Researcher: The target is a FecR protein domain-containing protein from Hydrogenophaga: MRALIALSLALGLSSISSLSTAQSVLPESSRIGTFKQVEGEAWVGPAASRRTASSGDGVQVSDRLTTGKAGAATITLKDGTILTMGPDTAMDLSQFAFDSTTQEGNFLLDLLQGSVRVVTGLLGKVNPELFKVKTPTSVVGVRGTDFIVETEAAR

The starting minibinder is: MEYIVIEPKGGIEPVVSELGEDYVVFISGNTRVYIFLSSLDNLDLDRYSEEEREEILRRLRRNFRYRFR

A model of the two together, with the target as the first chain:
């Protein structure tokens, strides 16, 4: 008498419920960009009421962004511009307007001290003359895709 | 073609002060601007000698369209 031995081996792979879905809240309509990565200490918000910055936090026009002496931060703007702040950096997002339909807009970053690497998005590629970084001694416009601006504070 | 426009607030014209392997540095007052040369058209500096890099620097100086102030 040959009994058919049912091989019940198909049960280990059932529920792969590896839910790494702890996704954070989506931004509000006033957001012009998002912190992608923060190392060390960084702060964001109106100059008079800054808060600590973390990955996923939104940024708005007129926000001041700062990093500590060992800090760094990466911010992605809505036009795809990537800003990477070096240590001991303070900067203001003074102007940002970008209409993805007409590709019109402008950008003014006021670098008060420290350093920022800029990888331009659509605004800087289409309207480079309207994409500017201001420092205490200079206004910088670069018709390129990747550059660093570094400055010292005004006295 | 890519331009570099640096407008000094104190009327001091920026100068190219340094040519590295993959960037050029512009200085205006207390501001440094590092331009990665891979982001400029027709430039691949990784393969150039010191003499060739000096010529590339001369080309960059020629290609500016604005006076820096």
């Amino acid at each position: 008498m040959r009994a058919l031995i049912a091989l019940s081996l198909a049960l280990g792979l059932s529920s792969i419920s590896s839910l790494s879905t702890a996704q954070s809240v989506l931004p509000e309509s006033s957001r012009i960009g998002t912190f992608k990565q923060v190392e060390g200490e960084a702060w964001v918000g109106p100059a008079a009421s800054r808060r600590t910055a973390s990955s996923g936090d939104g940024v708005q026009v007129s926000d001041r962004l700062t990093t500590g002496k060992a800090g760094a931060a990466t911010i992605t703007l809505k036009d795809g511009t990537i800003l990477t702040m070096g240590p001991d950096t303070a900067m203001d997002l003074s102007q940002f307007a970008f209409d993805s339909t007409t590709q019109e807009g402008n950008f003014l970053l006021d670098l008060l001290q420290g350093s920022v690497r800029v990888v331009t998005g659509l605004l800087g590629k289409v309207n480079p003359e309207l994409f500017k970084v201001k420092t205490p001694t200079s206004v910088v416009g670069v018709r390129g895709t990747d550059f660093i601006v570094e400055t010292e504070a005004a006295r | 073609m890519e331009y570099i426009v640096i407008e000094p607030k104190g009327g001091i014209e920026p100068v190219v002060s340094e040519l590295g392997e993959d960037y050029v540095v512009f200085i205006s007052g207390n501001t440094r601007v590092y331009i990665f040369l891979s982001s400029l058209d027709n430039l691949d500096l990784d393969r150039y000698s010191e003499e060739e890099r000096e010529e590339i620097l001369r080309r960059l100086r020629r290609n500016f369209r604005y006076r820096f102030r």

Modeller: All structures and binding effects here are model predictions, and experiments could show something different.

Researcher: What do E2A and Y3W do to the starting binder?

Modeller: Predicted binding is essentially unchanged, so the starting design remains the reference. Ala2 gives up the contact Glu2 makes with the target's Arg143. Trp3, like Tyr3, rests against that arginine and forms a backbone hydrogen bond with it, so the larger ring seems to add little.

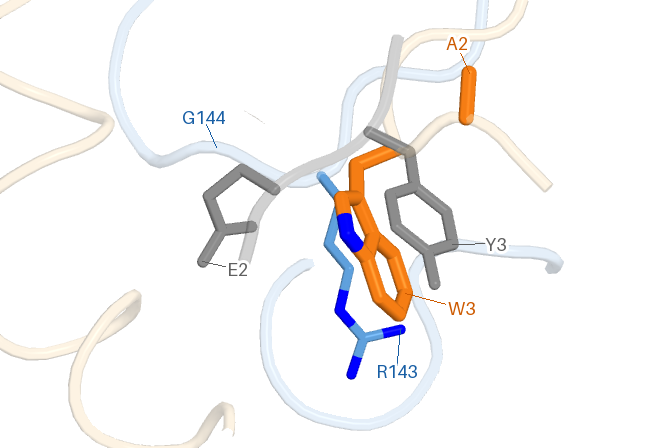
Y3W and E2A near target Arg143 and Gly144, with old side chains in gray, new ones in orange and target residues in blue. Throughout, dashed lines are the polar contacts of just the one model drawn; the description keeps to bonds found in a majority of the models.

Researcher: How about E2P, K9L and S28V?

Modeller: Predicted binding is stronger, and this mutant becomes the reference. The binder's loop residue Lys9 sits near the target's Lys134, a like charge. Leu9 removes that pairing, keeps the backbone bond to target Thr137 and lies against Thr137, Ser138 and Val139. On strand 3, Val28 trades serine's hydrogen bonds to target Ser138 for packing, while Pro2 only grazes target Arg143. Less repulsion and more nonpolar contact could both help, but the pose also shifts and no substitution is isolated.

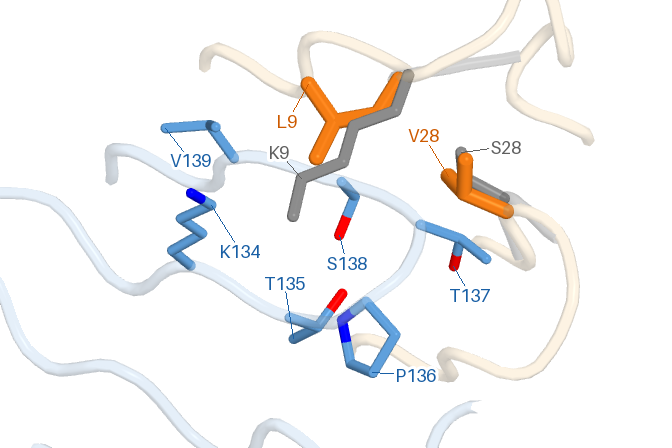
K9L and S28V beside the target stretch from Lys134 to Val139.

Researcher: What happens with T31L?

Modeller: It brings a large predicted loss, and the complex can no longer be modelled reliably. Thr31, on binder strand 4, hydrogen-bonds to the target's Thr135, Thr137 and Thr151. Leucine is bulkier and has no hydroxyl, so it probably neither fits among these threonines nor satisfies them.

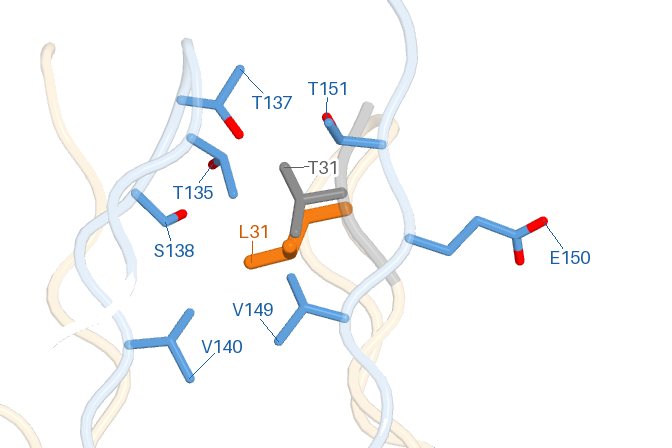
T31L among target residues including Thr135, Thr137 and Thr151.

Researcher: And N30S, V33I, Y34R and F36E together?

Modeller: This is a better predicted binder and the new reference. The pose shifts, and on strand 4 Ile33 touches target Val149 as well as Val140. Glu36 gains backbone bonds to target Thr145 and Asp146. Arg34 keeps the backbone bond to target Ile148 but loses tyrosine's bond to Glu150. In the loop, Ser30 stays against target Glu152 without Asn30's backbone bonds. Fuller hydrophobic packing and longer strand pairing may outweigh those losses, though this mutant cannot apportion the credit.

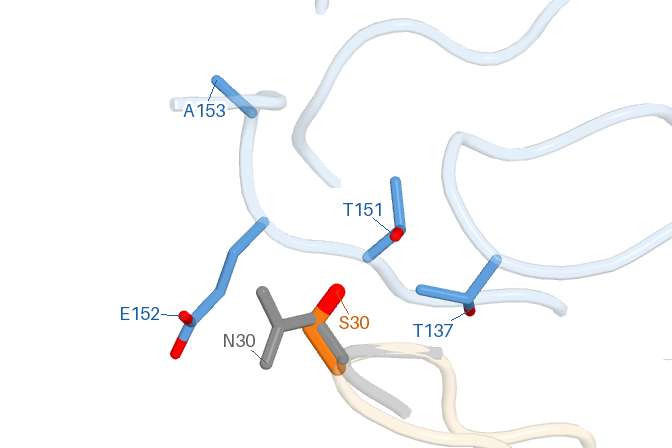
N30S near target Thr137, Thr151, Glu152 and Ala153.

Researcher: What comes of P8M, L9R, S30D and R32F?

Modeller: Predicted binding is much weaker, with no trustworthy arrangement of the complex. Arg9 would restore a positive charge near the target's Lys134, and Asp30 would put a negative one beside its Glu152. Either might repel. The binder also loses Pro8, which only skims the target, and Arg32, whose backbone pairs with target Glu150, so the cause is unresolved.

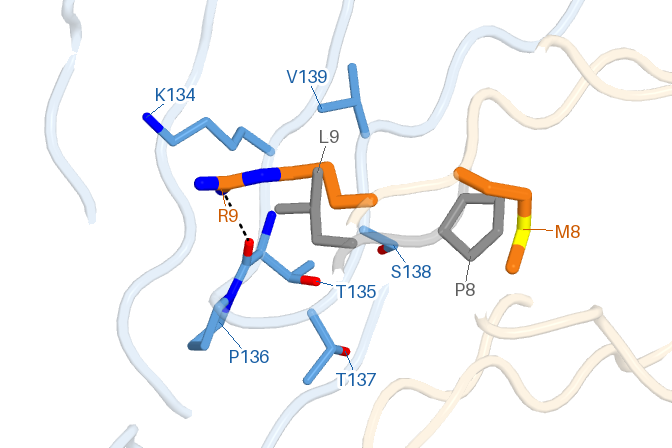
L9R and P8M alongside target Lys134 through Val139.

Researcher: What about M1E with L43E?

Modeller: Predicted binding is improved, and both substitutions enter the reference. Binder Met1 only brushes the target's Arg143, and Glu1 makes no lasting contact. Neither leucine nor glutamate at loop position 43 engages the target. The contacts do not explain this gain.

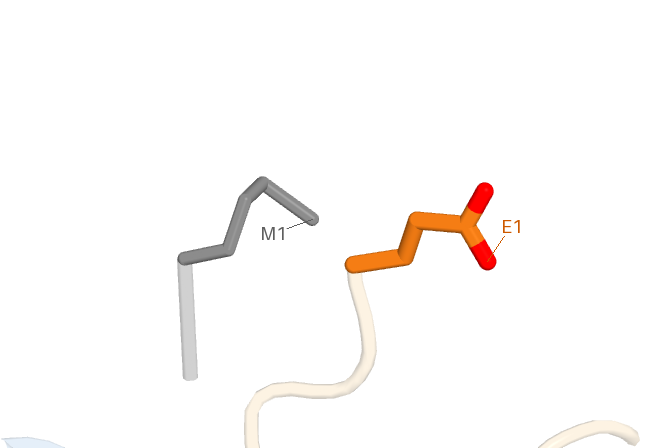
M1E, with the old binder overlaid on the new pose and no target residue near enough to draw.

Researcher: How does the mutant with I6V, P8Y and R32K fare?

Modeller: It is a much poorer predicted binder. On strand 1, positions 6 and 8 have only marginal target contact before and after, and Lys32 retains the backbone bond to target Glu150. Binder Tyr3 loses its packing against target Arg143, as does Val28 against target Thr137, but that seems too little to explain so large a drop.

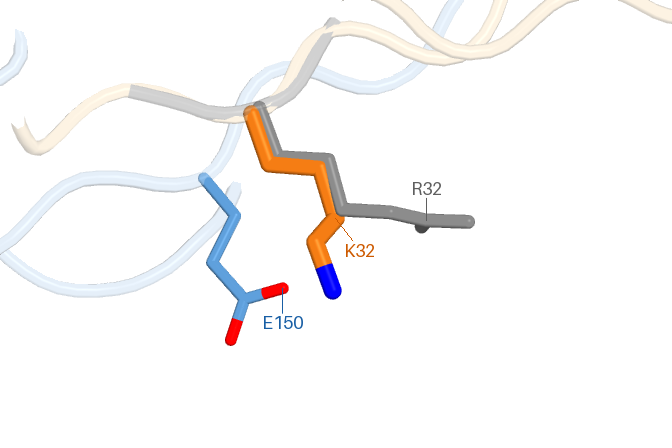
R32K next to target Glu150.

Researcher: What does V28I do on its own?

Modeller: Predicted binding is reduced. Ile28 keeps valine's backbone bond to target Thr137 and its packing against Thr137 and Ser138, but the binder's Ile12 loses touch with Thr137. The extra carbon may crowd this corner without finding a new partner.

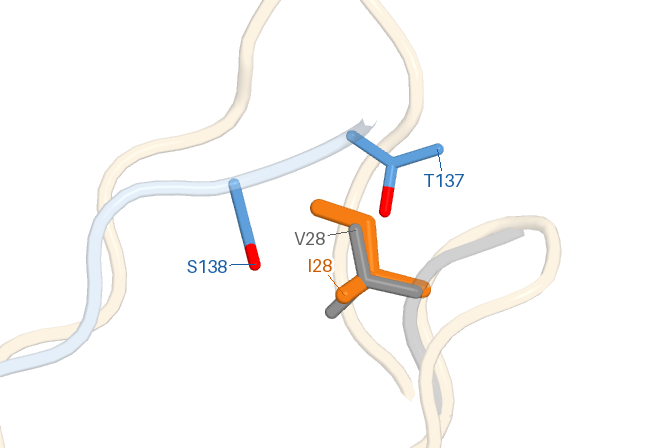
V28I against target Thr137 and Ser138.

Researcher: And T31H?

Modeller: That gives weaker predicted binding. His31 makes none of threonine's three hydrogen bonds and lies instead against target Pro136, Thr137, Glu152 and Ala153. The pose shifts, and binder Arg32 loses its backbone pairing with target Glu150. Although histidine is polar, its ring is probably too large for the space threonine occupies.

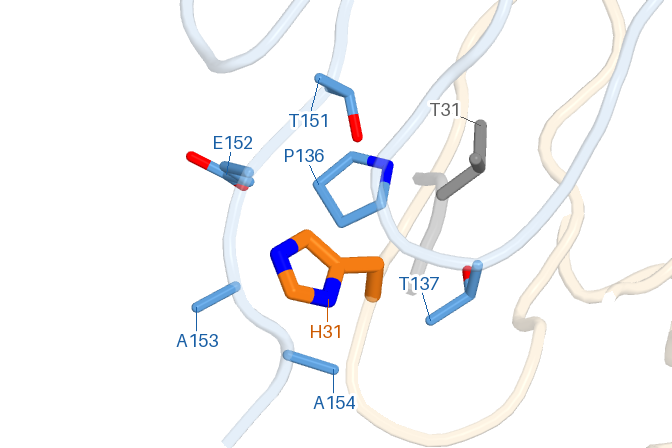
T31H near target Pro136, Thr137 and Thr151 through Ala154, with the old binder overlaid on the new pose.

Researcher: What is the effect of T31N, L40M and D41E?

Modeller: The result is a predicted loss. Asn31 still hydrogen-bonds to target Thr151 and adds a bond to the backbone of Glu152, but those to Thr135 and Thr137 disappear as the pose shifts. In the loop after strand 4, Met40 lacks leucine's contact with target Thr145, and Glu41 lacks aspartate's backbone bond to target Gly144. Asparagine looks an incomplete stand-in for threonine, though the loop changes may contribute.

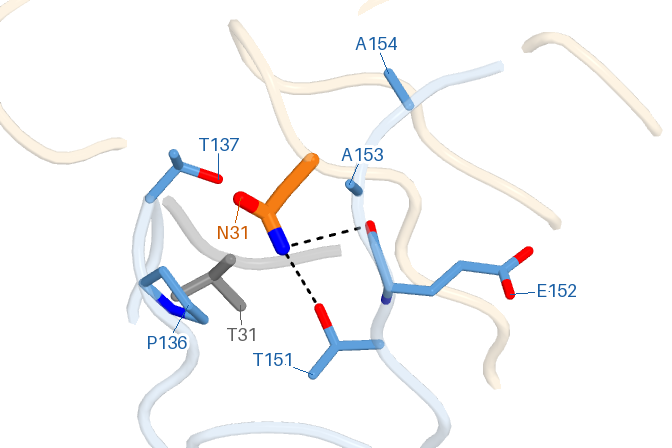
T31N near target Pro136, Thr137, Thr151 and Glu152, with the old binder overlaid on the new pose.

Researcher: How do Y3E and I4S turn out?

Modeller: They make a poorer predicted binder. Tyr3 packs against the target's Arg143 and pairs with its backbone, whereas Glu3 does neither and sits near the target's Glu129, another negative charge. Position 4 makes little contact as either isoleucine or serine. Losing the ring and adding repulsion is a plausible cause, but I4S cannot be excluded.

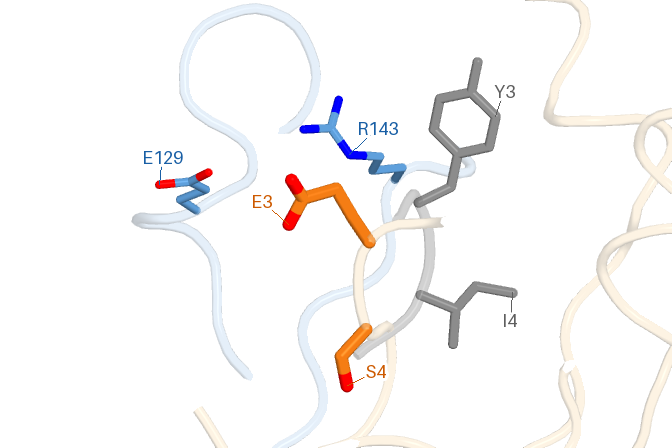
Y3E and I4S with target Glu129 and Arg143, the old binder overlaid on the new pose.

Researcher: What about P8Y, G29S, R32Y and S39N?

Modeller: Predicted binding falls sharply, leaving no dependable model of the complex. Binder Gly29 only grazes target Thr137, but may allow a turn that serine strains. Ser39 hydrogen-bonds to target Thr145 and the backbone of Asp146, which asparagine might not reproduce. Pro8 and Arg32 have now changed together in three large predicted losses, so their effects remain entangled.

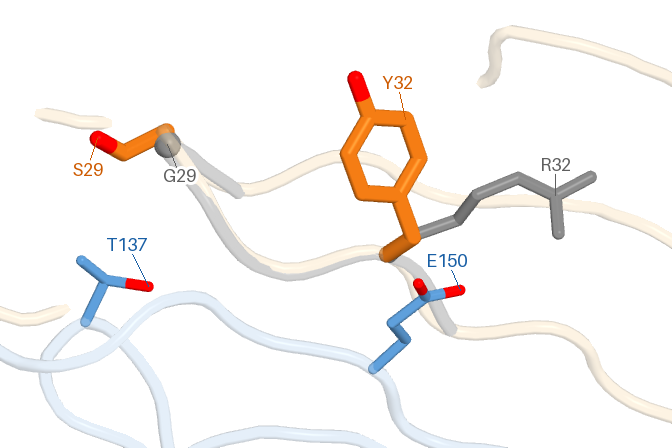
R32Y and G29S near target Thr137 and Glu150.

Researcher: And S30H, T31N, I35L and S39N?

Modeller: Predicted binding is far weaker, and the binder's placement is too uncertain to read contacts from. The substitutions replace Ser30 beside target Glu152, Thr31 among the target threonines, Ile35 against target Val142 and Phe147, and the hydrogen-bonding Ser39. The earlier mutant containing T31N suffers less, so the other changes probably add to the damage.

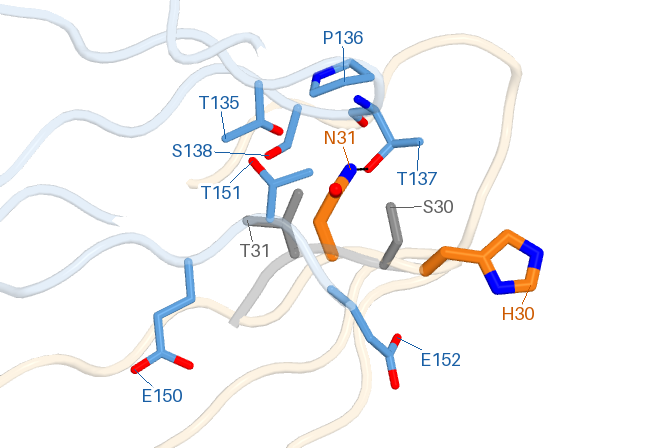
T31N and S30H between target Thr135 to Ser138 and Glu150 to Glu152.

Researcher: What does D41L do?

Modeller: It yields a predicted gain and is carried into the reference. Leu41 loses Asp41's backbone bond to target Gly144 and has no persistent target contact. Binder Ser39 gains packing against target Asp146, while Arg34 and Glu36 each lose a contact, so the contacts offer no clear explanation. Removing negative charge near Asp146 might help, which would fit the lack of gain in the mutant containing D41E.

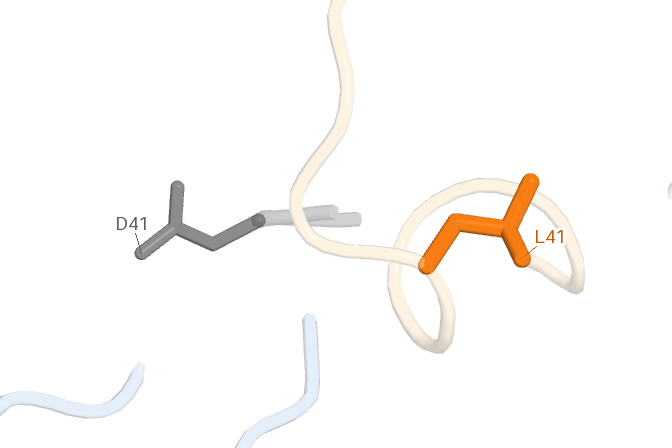
D41L, with the old binder overlaid on the new pose and no target residue close enough to show.

Researcher: How about E36K with R69Q?

Modeller: Predicted binding is stronger, making this the reference. Lys36 keeps the backbone bond to target Asp146 and now lies against that residue. A positive side chain should suit an aspartate better than glutamate does, though no salt bridge appears. At the binder's C-terminus, Gln69 gives up arginine's salt bridge with target Glu129, which therefore seems dispensable. Neither substitution is assessed alone.

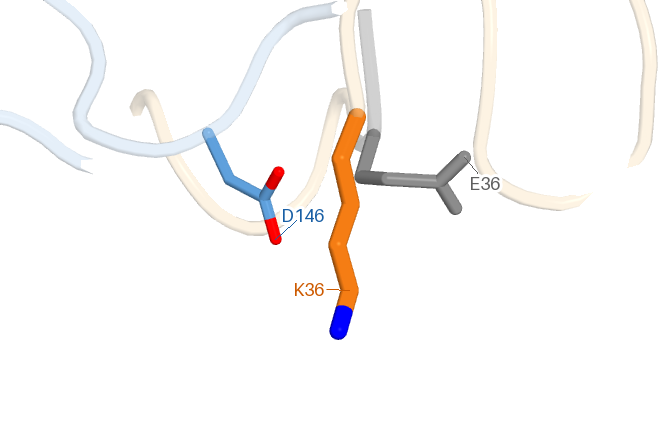
E36K beside target Asp146.

Researcher: What happens with I33R?

Modeller: Predicted binding is greatly reduced, and no convincing complex emerges. Binder Ile33 sits against the target's Val140 and Val149. Arginine would push a long, charged side chain into that hydrophobic patch, probably at a high cost in lost hydration.

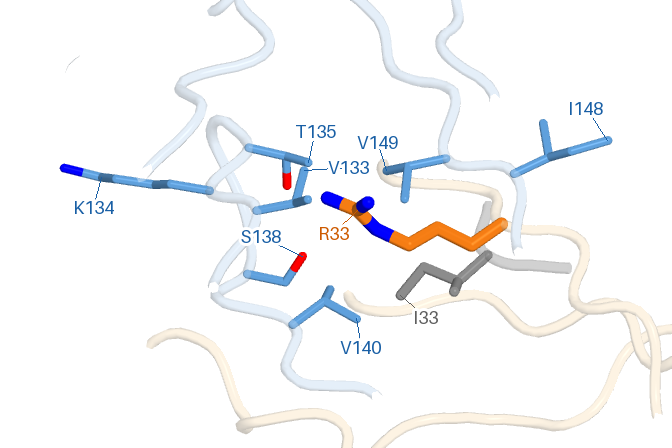
I33R overlaid on the earlier design's pose, near target Val140, Ile148 and Val149.

Researcher: And I33V?

Modeller: It is a poorer predicted binder. Val33 still touches target Val140 and Val149, but with one carbon fewer it presumably fills the space less well. Binder Ile12 and Val28 lose their packing against target Thr137, and new contacts at the binder's N-terminus apparently do not compensate. This reversal suggests that V33I contributes to the earlier four-substitution gain.

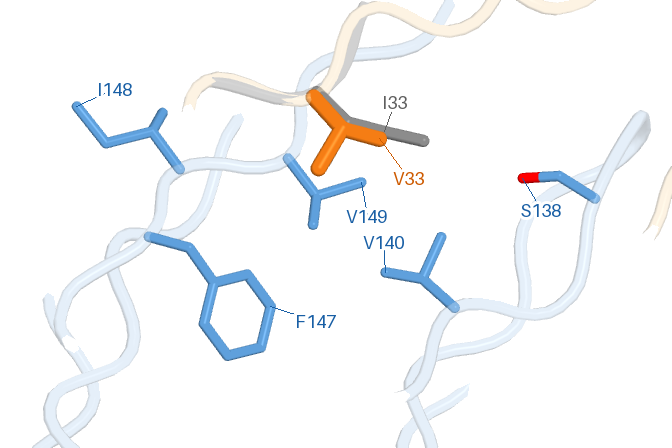
I33V near target Val140, Phe147 and Val149.

Researcher: Which design is best overall?

Modeller: The reference reached with E36K and R69Q, whose predicted binding is much stronger than the starting design's and whose interface is modelled with confidence. Relative to the start, it carries M1E, E2P, K9L, S28V, N30S, V33I, Y34R, F36K, D41L, L43E and R69Q.

Its sequence is: EPYIVIEPLGGIEPVVSELGEDYVVFIVGSTRIRIKLSSLLNEDLDRYSEEEREEILRRLRRNFRYRFQ

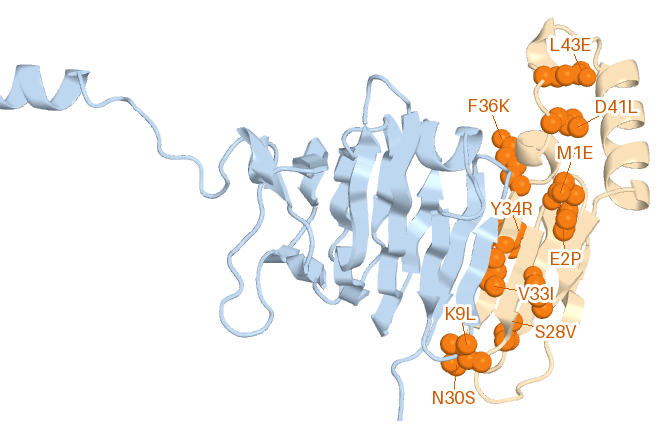
The final complex, with the target in pale blue, the binder in pale orange and side chains that differ from the start as orange spheres.

Researcher: So what does this target want from a binder?

Modeller: The predictions favor backbone pairing along two target segments. Binder residues 3, 5, 7 and 9 pair with target Arg143, Gly141, Val139 and Thr137, and binder residues 32, 34, 36 and 39 with target Glu150, Ile148, Asp146 and Thr145.

The clearest side-chain preferences are threonine at binder position 31, small and able to hydrogen-bond with three target threonines, isoleucine at 33 for the hydrophobic patch, and valine over isoleucine at 28. Mutants with several substitutions more tentatively support an aromatic ring at 3, a nonpolar residue at 9, isoleucine at 35, lysine at 36 and serines at 30 and 39. Leucine is favored over aspartate at 41, for unclear reasons.

The predictions argue against bulk at 31, against charge or a smaller side chain at 33, and against replacing the binder's Pro8 and Arg32 together. Less firmly, they disfavor like charges near the target's Lys134, Glu129, Asp146 and Glu152.